The target is a bacterial polyketide cyclase: MNSKTLTVSIKASPKKVFEFASKPENMPKWAQAFCKSIKMDGNAWRIETPMGPAKVRFVTDAKNGVLDHYVEVAPGVTVYVPMRVVANGKDSEVIFTLFQLPSMADDKFAEDIHMVEQDLSTLKKCCEG

The starting antibody Fv, numbered sequentially along each chain: VH: QVQLQESGPGLVKPSETLSLTCTVSGFSAKDLTVHWVRQAPGKGLEWLGVIFRNGHKIYNTPFTSRLTISVDTSKNQFSLKLSSVTAADTAVYYCARLRAYVLDHWGQGTLVTVSS VL: EIVLTQSPDFQSVTPKEKVTITCRASQSVGKFLHWYQQKPDQSPKLLIKHADELESGIPSRFSGSGSGTDFTLTINSLEAEDAATYYCQQQYSFPKTFGQGTKLEIK

Computed backbone of the complex, before any changes:
Amino acid sequence: MNSKTLTVSIKASPKKVFEFASKPENMPKWAQAFCKSIKMDGNAWRIETPMGPAKVRFVTDAKNGVLDHYVEVAPGVTVYVPMRVVANGKDSEVIFTLFQLPSMADDKFAEDIHMVEQDLSTLKKCCEG
Amino acid sequence: QVQLQESGPGLVKPSETLSLTCTVSGFSAKDLTVHWVRQAPGKGLEWLGVIFRNGHKIYNTPFTSRLTISVDTSKNQFSLKLSSVTAADTAVYYCARLRAYVLDHWGQGTLVTVSS
Amino acid sequence: EIVLTQSPDFQSVTPKEKVTITCRASQSVGKFLHWYQQKPDQSPKLLIKHADELESGIPSRFSGSGSGTDFTLTINSLEAEDAATYYCQQQYSFPKTFGQGTKLEIK
């Protein structure tokens, strides 16, 4: 399975970055390419994406900077999105891995990589400002 | 506010190279993904290609041998060159910014006429 | 290459009437389908993004619907300034493609 790991350096403490990025309500503020809105619906988080509605399960760990989430894009089809914030001195590095699903064309995956880069840049601006 | 403005020669002779710029204001060109689109007079819109933030490029298949898209971050400009032009290349040329899978800001366009 | 076919190619319409324009994709594009308005001598203007999201500053008489292969742009009460050519555009796969356009005229 093809994958791409992306990083962004953020001039803010890991605690500040984690507190912002771990709040589901903040996802539309930075993940603008993928998340148009988010709401709690019963016991599940639901997002509006360019591919339609999806369920999201957040798996976070403040101690180790874990910001993982799982996106159910169709019944029985779940995308794992590993995401971390780690220290770089007093500042932070955010790490994000994107996986290419077997049915995804190579140039579509390349476009998705660039969209994630834009969203990580937005996350940086949200945390530094 | 990002703003894009195309600039070009107006008139190009057949077999020569068409050369255009797209000047960015309100944002750094190094942070943009830009698509190029053209429109022949009275015709529809035709996608030409894209340059991504990291410099990667994808061209529409009919243009792969003639088209070059680039960015000069020191001038805050994108460029398009189309070689070996014919009358069929007469069009208004647009640059447009991609954000969240949509071309949300377009330049005003610049007409290039290919004529002897 | 994903072909987008619009219908109708041309329509002459009376102000305040409802106008419906369709766009059919040769393959699924999910919701990566956008609508643009182009007036004479102007650049395309984004109206609807992601099939059904109204762009900021666009009048609420415009709406979009659809997903996959079948999409609709609706103008609920046509105004004289809505005379223009309308294009659908897919951003799903390369090459990016546009519909052939739908020209609306008043009267």
């Amino acid at each position: 399975m093809n994958s791409k790991t992306l990083t962004v350096s953020i001039k803010a403490s890991p605690k500040k970055v984690f507190e912002f990025a771990s709040k589901p309500e903040n996802m539309p503020k930075w993940a603008q390419a993928f998340c148009k809105s988010i709401k709690m619906d019963g016991n599940a988080w639901r997002i509006e994406t360019p591919m339609g509605p999806a369920k999201v399960r957040f798996v976070t760990d403040a101690k180790n900077g874990v910001l993982d989430h799982y996106v159910e894009v169709a019944p029985g089809v779940t995308v794992y999105v590993p995401m971390r914030v780690v220290a770089n001195g007093k500042d932070s590095e955010v790490i994000f891995t994107l996986f290419q699903l077997p049915s995804m064309a190579d140039d579509k995956f390349a476009e998705d990589i660039h969209m994630v880069e834009q969203d990580l840049s937005t996350l940086k601006k949200c945390c530094e400002g | 506010q990002v703003q894009l403005q195309e600039s070009g020669p107006g008139l190009v002779k057949p077999s020569e190279t068409l050369s255009l710029t797209c000047t960015v204001s309100g944002f750094s060109a190094k942070d943009l993904t830009v698509h190029w689109v053209r429109q022949a007079p009275g015709k529809g819109l035709e996608w030409l290609g894209v340059i991504f933030r990291n410099g990667h490029k994808i061209y529409n298949t009919p243009f792969t041998s003639r088209l070059t898209i680039s960015v000069d971050t020191s001038k805050n400009q994108f460029s398009l060159k189309l070689s070996s032009v014919t009358a069929a290349d007469t069009a208004v040329y647009y640059c447009a910014r991609l954000r969240a899978y949509v071309l949300d800001h377009w330049g005003q366009g610049t007409l290039v006429t290919v004529s002897s | 290459e994903i072909v987008l076919t619009q219908s109708p190619d041309f329509q002459s319409v009376t102000p305040k009437e409802k106008v419906t324009i369709t766009c059919r994709a040769s393959q699924s594009v999910g919701k990566f389908l956008h609508w643009y308005q182009q007036k004479p001598d102007q650049s395309p203007k984004l109206l609807i993004k992601h099939a059904d999201e109204l762009e900021s500053g666009i009048p609420s008489r415009f709406s979009g619907s659809g997903s996959g292969t079948d999409f609709t742009l609706t103008i609920n009460s046509l105004e004289a300034e809505d005379a223009a050519t309308y294009y659908c555009q897919q951003q799903y796969s390369f090459p990016k493609t546009f519909g052939q356009g739908t020209k609306l005229e008043i009267k």

Every structure and binding outcome here is a model's prediction, not a measurement.

Step 1 is light-chain F32Y, in CDR-L1, and this form of the binder is predicted to grip the target more tightly. Both rings rest against target P50 and M51, but the tyrosine's backbone also hydrogen-bonds to that of P50. Light-chain D52 gains a salt bridge with target K36, suggesting a better-seated light chain. This becomes the running best.

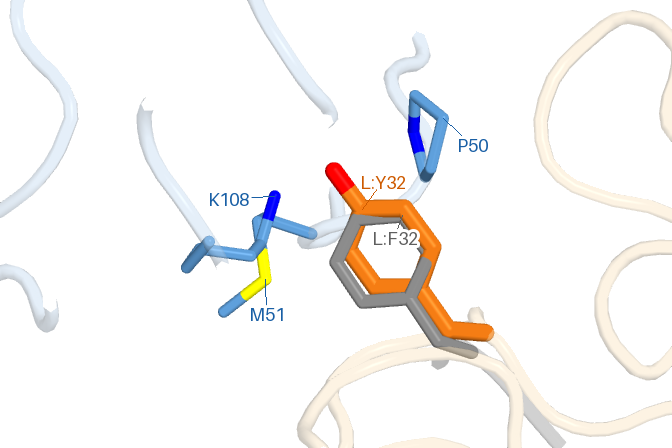
Light-chain F32Y beside target P50, M51 and K108, with the old side chain gray, the new one orange and target residues blue. Throughout, dashed lines are the polar contacts of just the one model drawn; a bond that most other predictions lack is treated as absent in the text.

Step 2 tries light-chain F94Y, in CDR-L3; binding drops, per the model. The ring still lies against target D107 and E111 and adds a hydrogen bond to E111, while heavy-chain N54 loses contact with target H114. The new bond may not repay the cost of accommodating a hydroxyl.

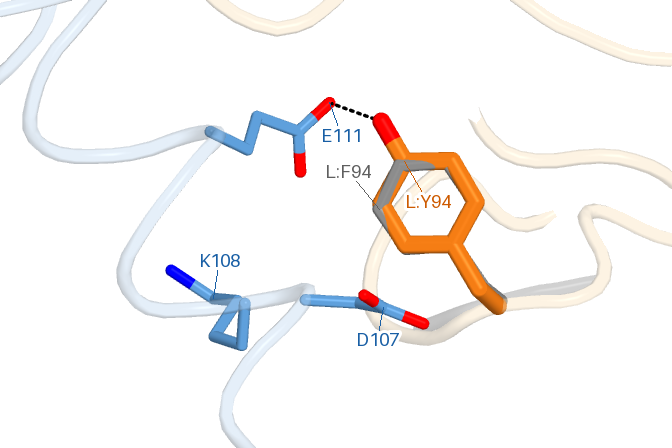
Light-chain F94Y beside target D107, K108 and E111.

The light-chain Q91D variant of step 3 is likely to bind far less avidly than the running best. The CDR-L3 glutamine hydrogen-bonds to target E111, and with aspartate the model cannot place the binder reliably. A negative charge facing that glutamate probably repels it.

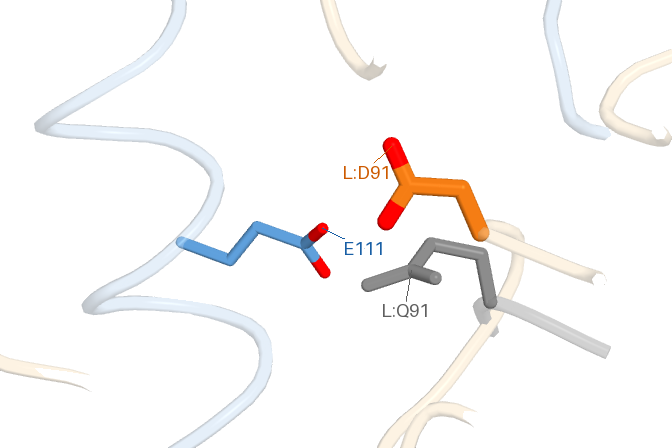
Light-chain Q91D beside target E111.

In step 4, light-chain F94H is expected to leave the binder holding on much less tightly. Phenylalanine covers target D107 and E111, whereas histidine yields no dependable complex. Together with the tyrosine result, this suggests the position prefers a nonpolar ring, despite its acidic neighbours.

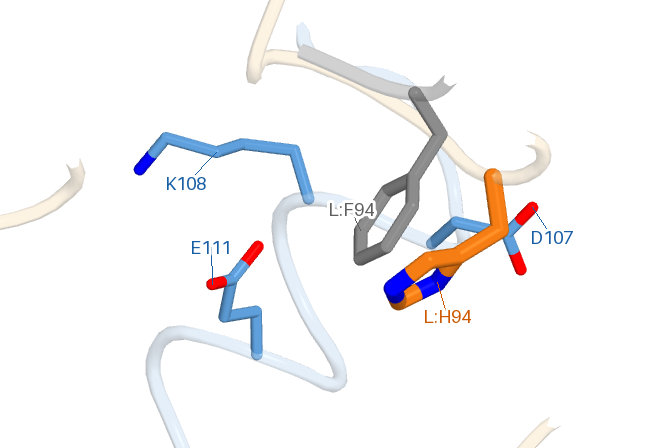
Light-chain F94H beside target D107, K108 and E111.

Step 5 combines heavy-chain L98Y and Y101N in CDR-H3, and predicted affinity comes out behind the running best. L98 meets target M115, while Y101 nestles among target A33, F34, E111, D112 and M115 and hydrogen-bonds to D112. The variant docks differently, with Y98 against target D107 and E111 and N101 grazing A105 and D107. Either change could be responsible.

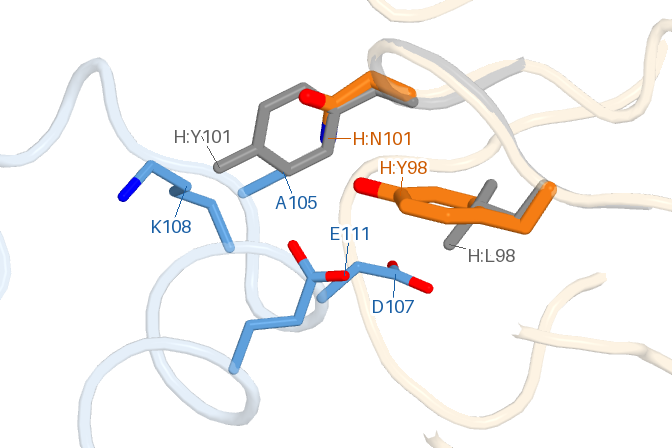
Heavy-chain L98Y and Y101N near target A105, D107, K108 and E111, with the old binder laid onto the new pose.

With heavy-chain Y101F and light-chain Y32H, the step 6 binder has a much weaker modelled grip. It also shifts: F101 lies against target D107, K108 and E111, and H32 meets target A105 instead of P50 and M51. Phenylalanine lacks the hydroxyl that can bond to target D112, which may matter, though the pairing hides each change's share.

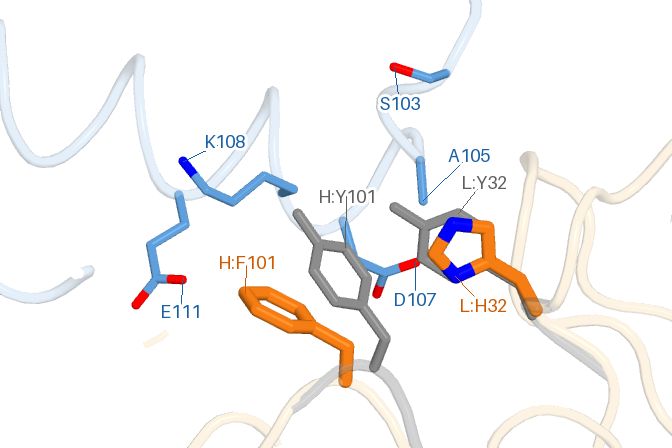
Heavy-chain Y101F and light-chain Y32H near target S103, A105, D107, K108 and E111, with the old binder laid onto the new pose.

Step 7 tries light-chain Y32F and K96A; computed binding falls sharply, and no reliable docking emerges. Alanine removes the CDR-L3 lysine's salt bridge to target E111. Since the starting design docks with F32 against target P50 and M51, the lost charge is the likelier cause.

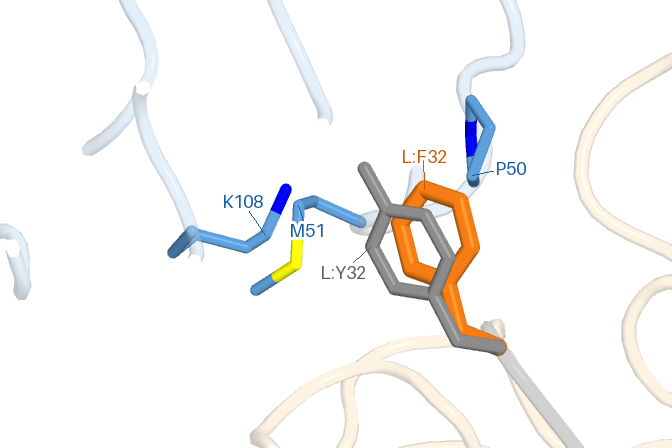
Light-chain Y32F near target P50, M51 and K108, with the variant laid onto the earlier design's pose.

Step 8 pairs heavy-chain N54Q with light-chain K96N, a variant predicted to bind far less avidly. N54, in CDR-H2, touches target H114, and glutamine lengthens it; asparagine at light-chain 96 cannot form the salt bridge to target E111. The binder's placement is again uncertain, which points toward the lysine without isolating it.

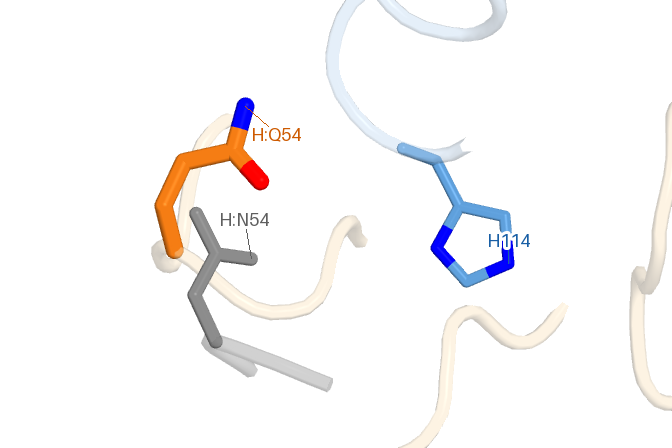
Heavy-chain N54Q beside target H114.

Light-chain G30S, in step 9, is expected to leave the binder much more loosely attached. This CDR-L1 glycine only brushes target P50 and M51, and the serine variant has no trustworthy docked structure. Such faint contacts do not explain so large a loss.

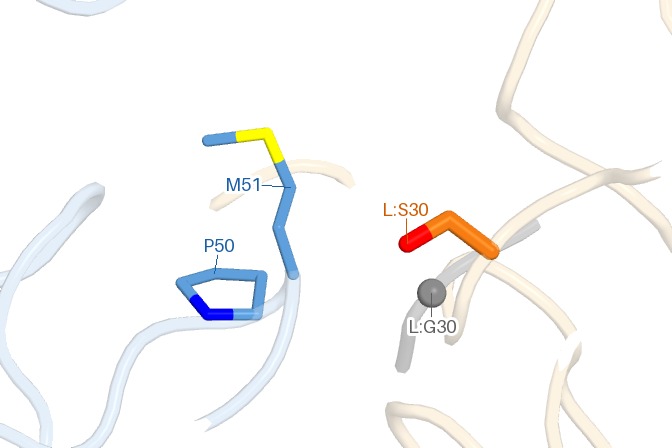
Light-chain G30S beside target P50 and M51.

For step 10, heavy-chain F52T with light-chain Y32I, computed affinity comes out far behind. F52, in CDR-H2, lies against target E111 and H114, and Y32 against target P50 and M51. With smaller, branched side chains at both sites, the model settles on no clear arrangement, perhaps for want of the rings' broad surfaces.

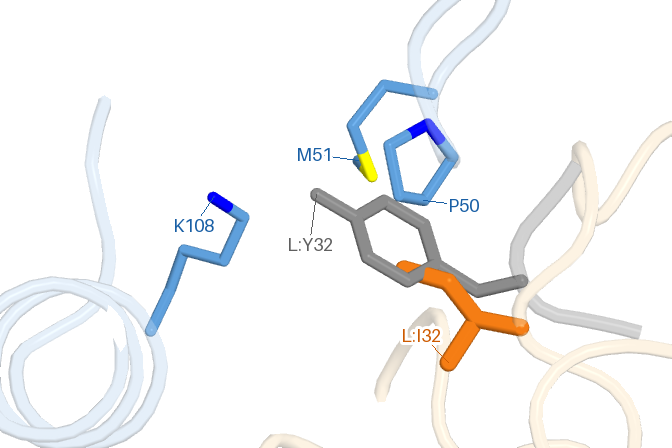
Light-chain Y32I beside target P50, M51 and K108.

The light-chain H50L form in step 11 is predicted to grip far less tightly. The CDR-L2 histidine leans on target P50, while leucine only skims target K36 and P50. Heavy-chain Y101 also loses its packing against target D112, so the flat histidine ring may help position more than its own loop.

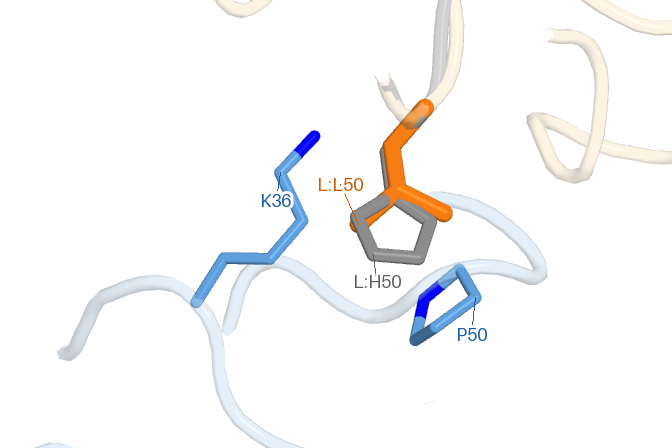
Light-chain H50L beside target K36 and P50.

Step 12 tries heavy-chain F52T alone; binding drops steeply, per the model. This change is enough to leave the docking unresolved, even with light-chain Y32 intact. Threonine is probably too short to span target E111 and H114, about a helical turn apart, as phenylalanine does.

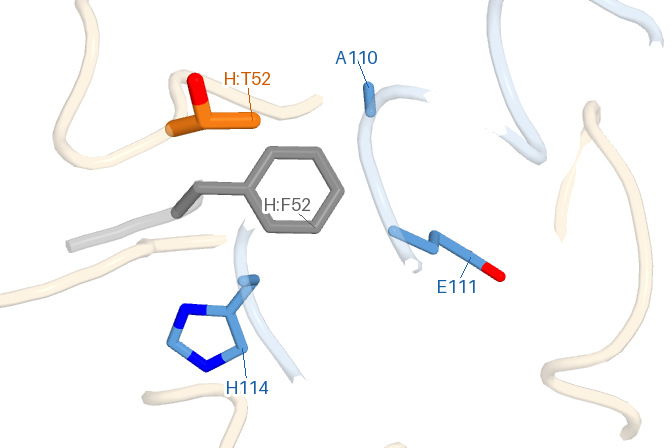
Heavy-chain F52T beside target A110, E111 and H114.

Step 13's light-chain Y92L variant is likely to bind much less avidly than the running best. The CDR-L3 tyrosine sits against target M51 and K108, and leucine gives no convincing complex. A ring plausibly offers those long, flexible side chains a better surface to lie along.

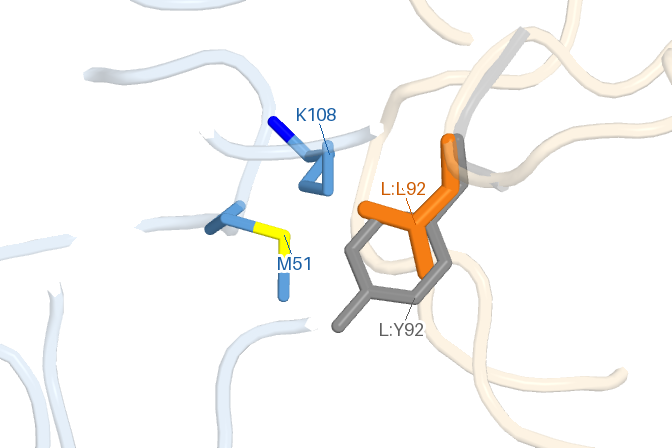
Light-chain Y92L near target M51 and K108, with the variant laid onto the earlier design's pose.

In step 14, light-chain Y92F leaves predicted binding far weaker. Phenylalanine keeps the contacts with target M51 and K108, so these do not account for the result. A ring alone is apparently insufficient, and the hydroxyl missing from both replacements may be what counts.

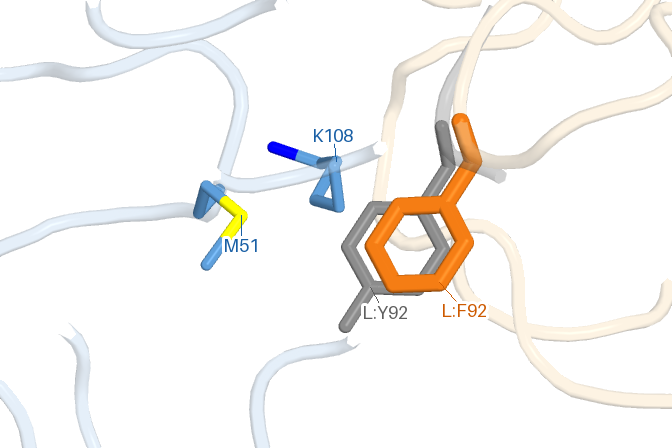
Light-chain Y92F beside target M51 and K108.

Step 15 is light-chain G30Y, and its modelled affinity comes out far ahead of the running best. Where glycine hardly reaches target P50 and M51, tyrosine presses against M51. Light-chain Y92 gives up its own M51 contact, and heavy-chain L98 gains a backbone hydrogen bond to target Q118. Aromatic rings pair well with methionine, which may explain why tyrosine helps where small, polar serine does not. The change is carried forward alongside F32Y.

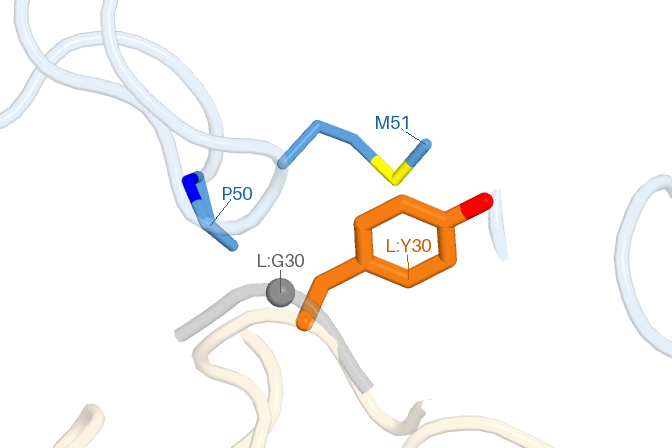
Light-chain G30Y beside target P50 and M51.

Step 16 brings heavy-chain H56V and light-chain Y30G, and this form is computed to grip much less tightly. H56, in CDR-H2, has no steady target contact, while glycine takes the ring away from target M51. The model cannot dock the variant with confidence. Undoing the previous gain probably hurts, though valine may contribute.

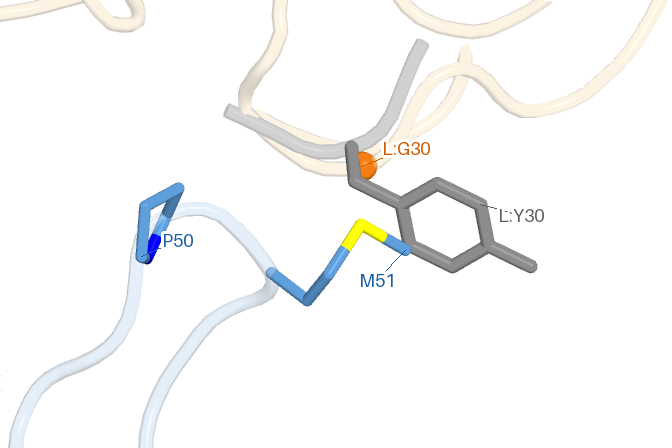
Light-chain Y30G beside target P50 and M51.

Step 17 tries heavy-chain T33S and light-chain Y32F; binding rises, per the model. In CDR-H1, threonine only grazes target Q118, whereas serine sits against target H114 and makes a backbone hydrogen bond with it. Light-chain F32 covers target P50 and M51 just as Y32 does in the running best.

Elsewhere on the heavy chain, F52 reaches target A110 and H56 hydrogen-bonds to target D107, while N54 and Y101 lose their packing against target H114 and D112, respectively. The smaller serine may let the heavy chain settle against the helix, but neither change is tested alone in this background. Both are kept.

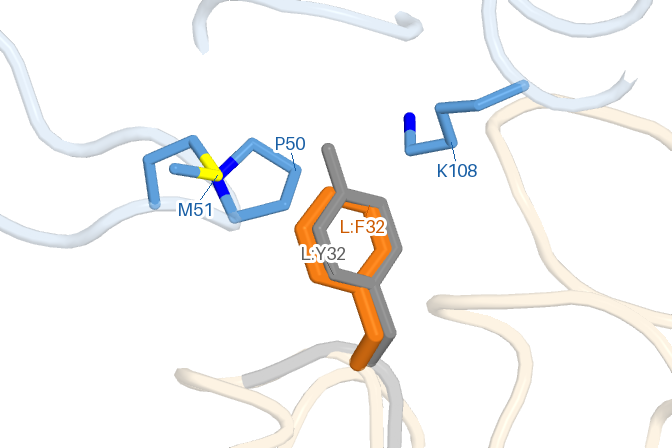
Light-chain Y32F beside target P50, M51 and K108.

The best design overall carries heavy-chain T33S and light-chain G30Y, with light-chain position 32 back at phenylalanine, and is predicted to bind far better than the start: VH: QVQLQESGPGLVKPSETLSLTCTVSGFSAKDLSVHWVRQAPGKGLEWLGVIFRNGHKIYNTPFTSRLTISVDTSKNQFSLKLSSVTAADTAVYYCARLRAYVLDHWGQGTLVTVSS VL: EIVLTQSPDFQSVTPKEKVTITCRASQSVYKFLHWYQQKPDQSPKLLIKHADELESGIPSRFSGSGSGTDFTLTINSLEAEDAATYYCQQQYSFPKTFGQGTKLEIK

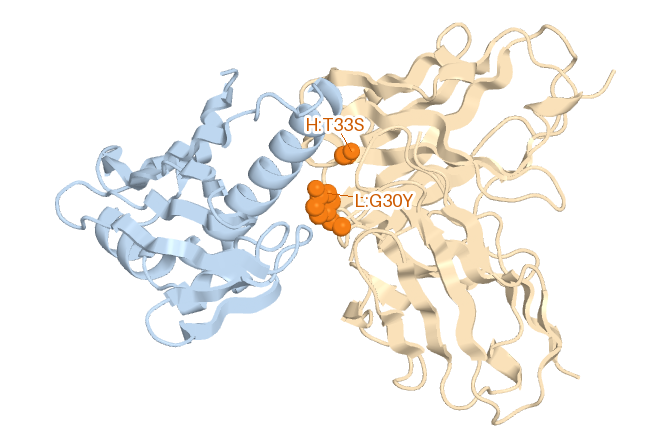
The final complex, with the target pale blue, the binder pale orange and side chains that differ from the start as orange spheres.

The predictions favor a binder that holds both the target's helix from D107 to T122 and its loop at P50 and M51. On the helix, target E111 is central. It takes a hydrogen bond from light-chain Q91 and a salt bridge from light-chain K96, with the nonpolar rings of light-chain F94 and heavy-chain F52 alongside. Heavy-chain L98 and Y101 cover target M115, and the tyrosine also bonds to target D112. A small serine at heavy-chain 33 appears to suit target H114.

At the loop, the model prefers flat rings: tyrosine at light-chain 30 and 92 against target M51, histidine at light-chain 50 against target P50, and phenylalanine or tyrosine at light-chain 32, depending on the surrounding sequence. Complementary charges complete the interface, with heavy-chain R53 meeting target E117 and light-chain D52 and E53 meeting target K36.

The predictions argue against putting an acid beside target E111, removing the lysine that pairs with it, or trading interface rings for smaller aliphatic or polar side chains. Even a hydroxyl deserves care: adding one at light-chain 94 and removing one at light-chain 92 both weaken predicted binding.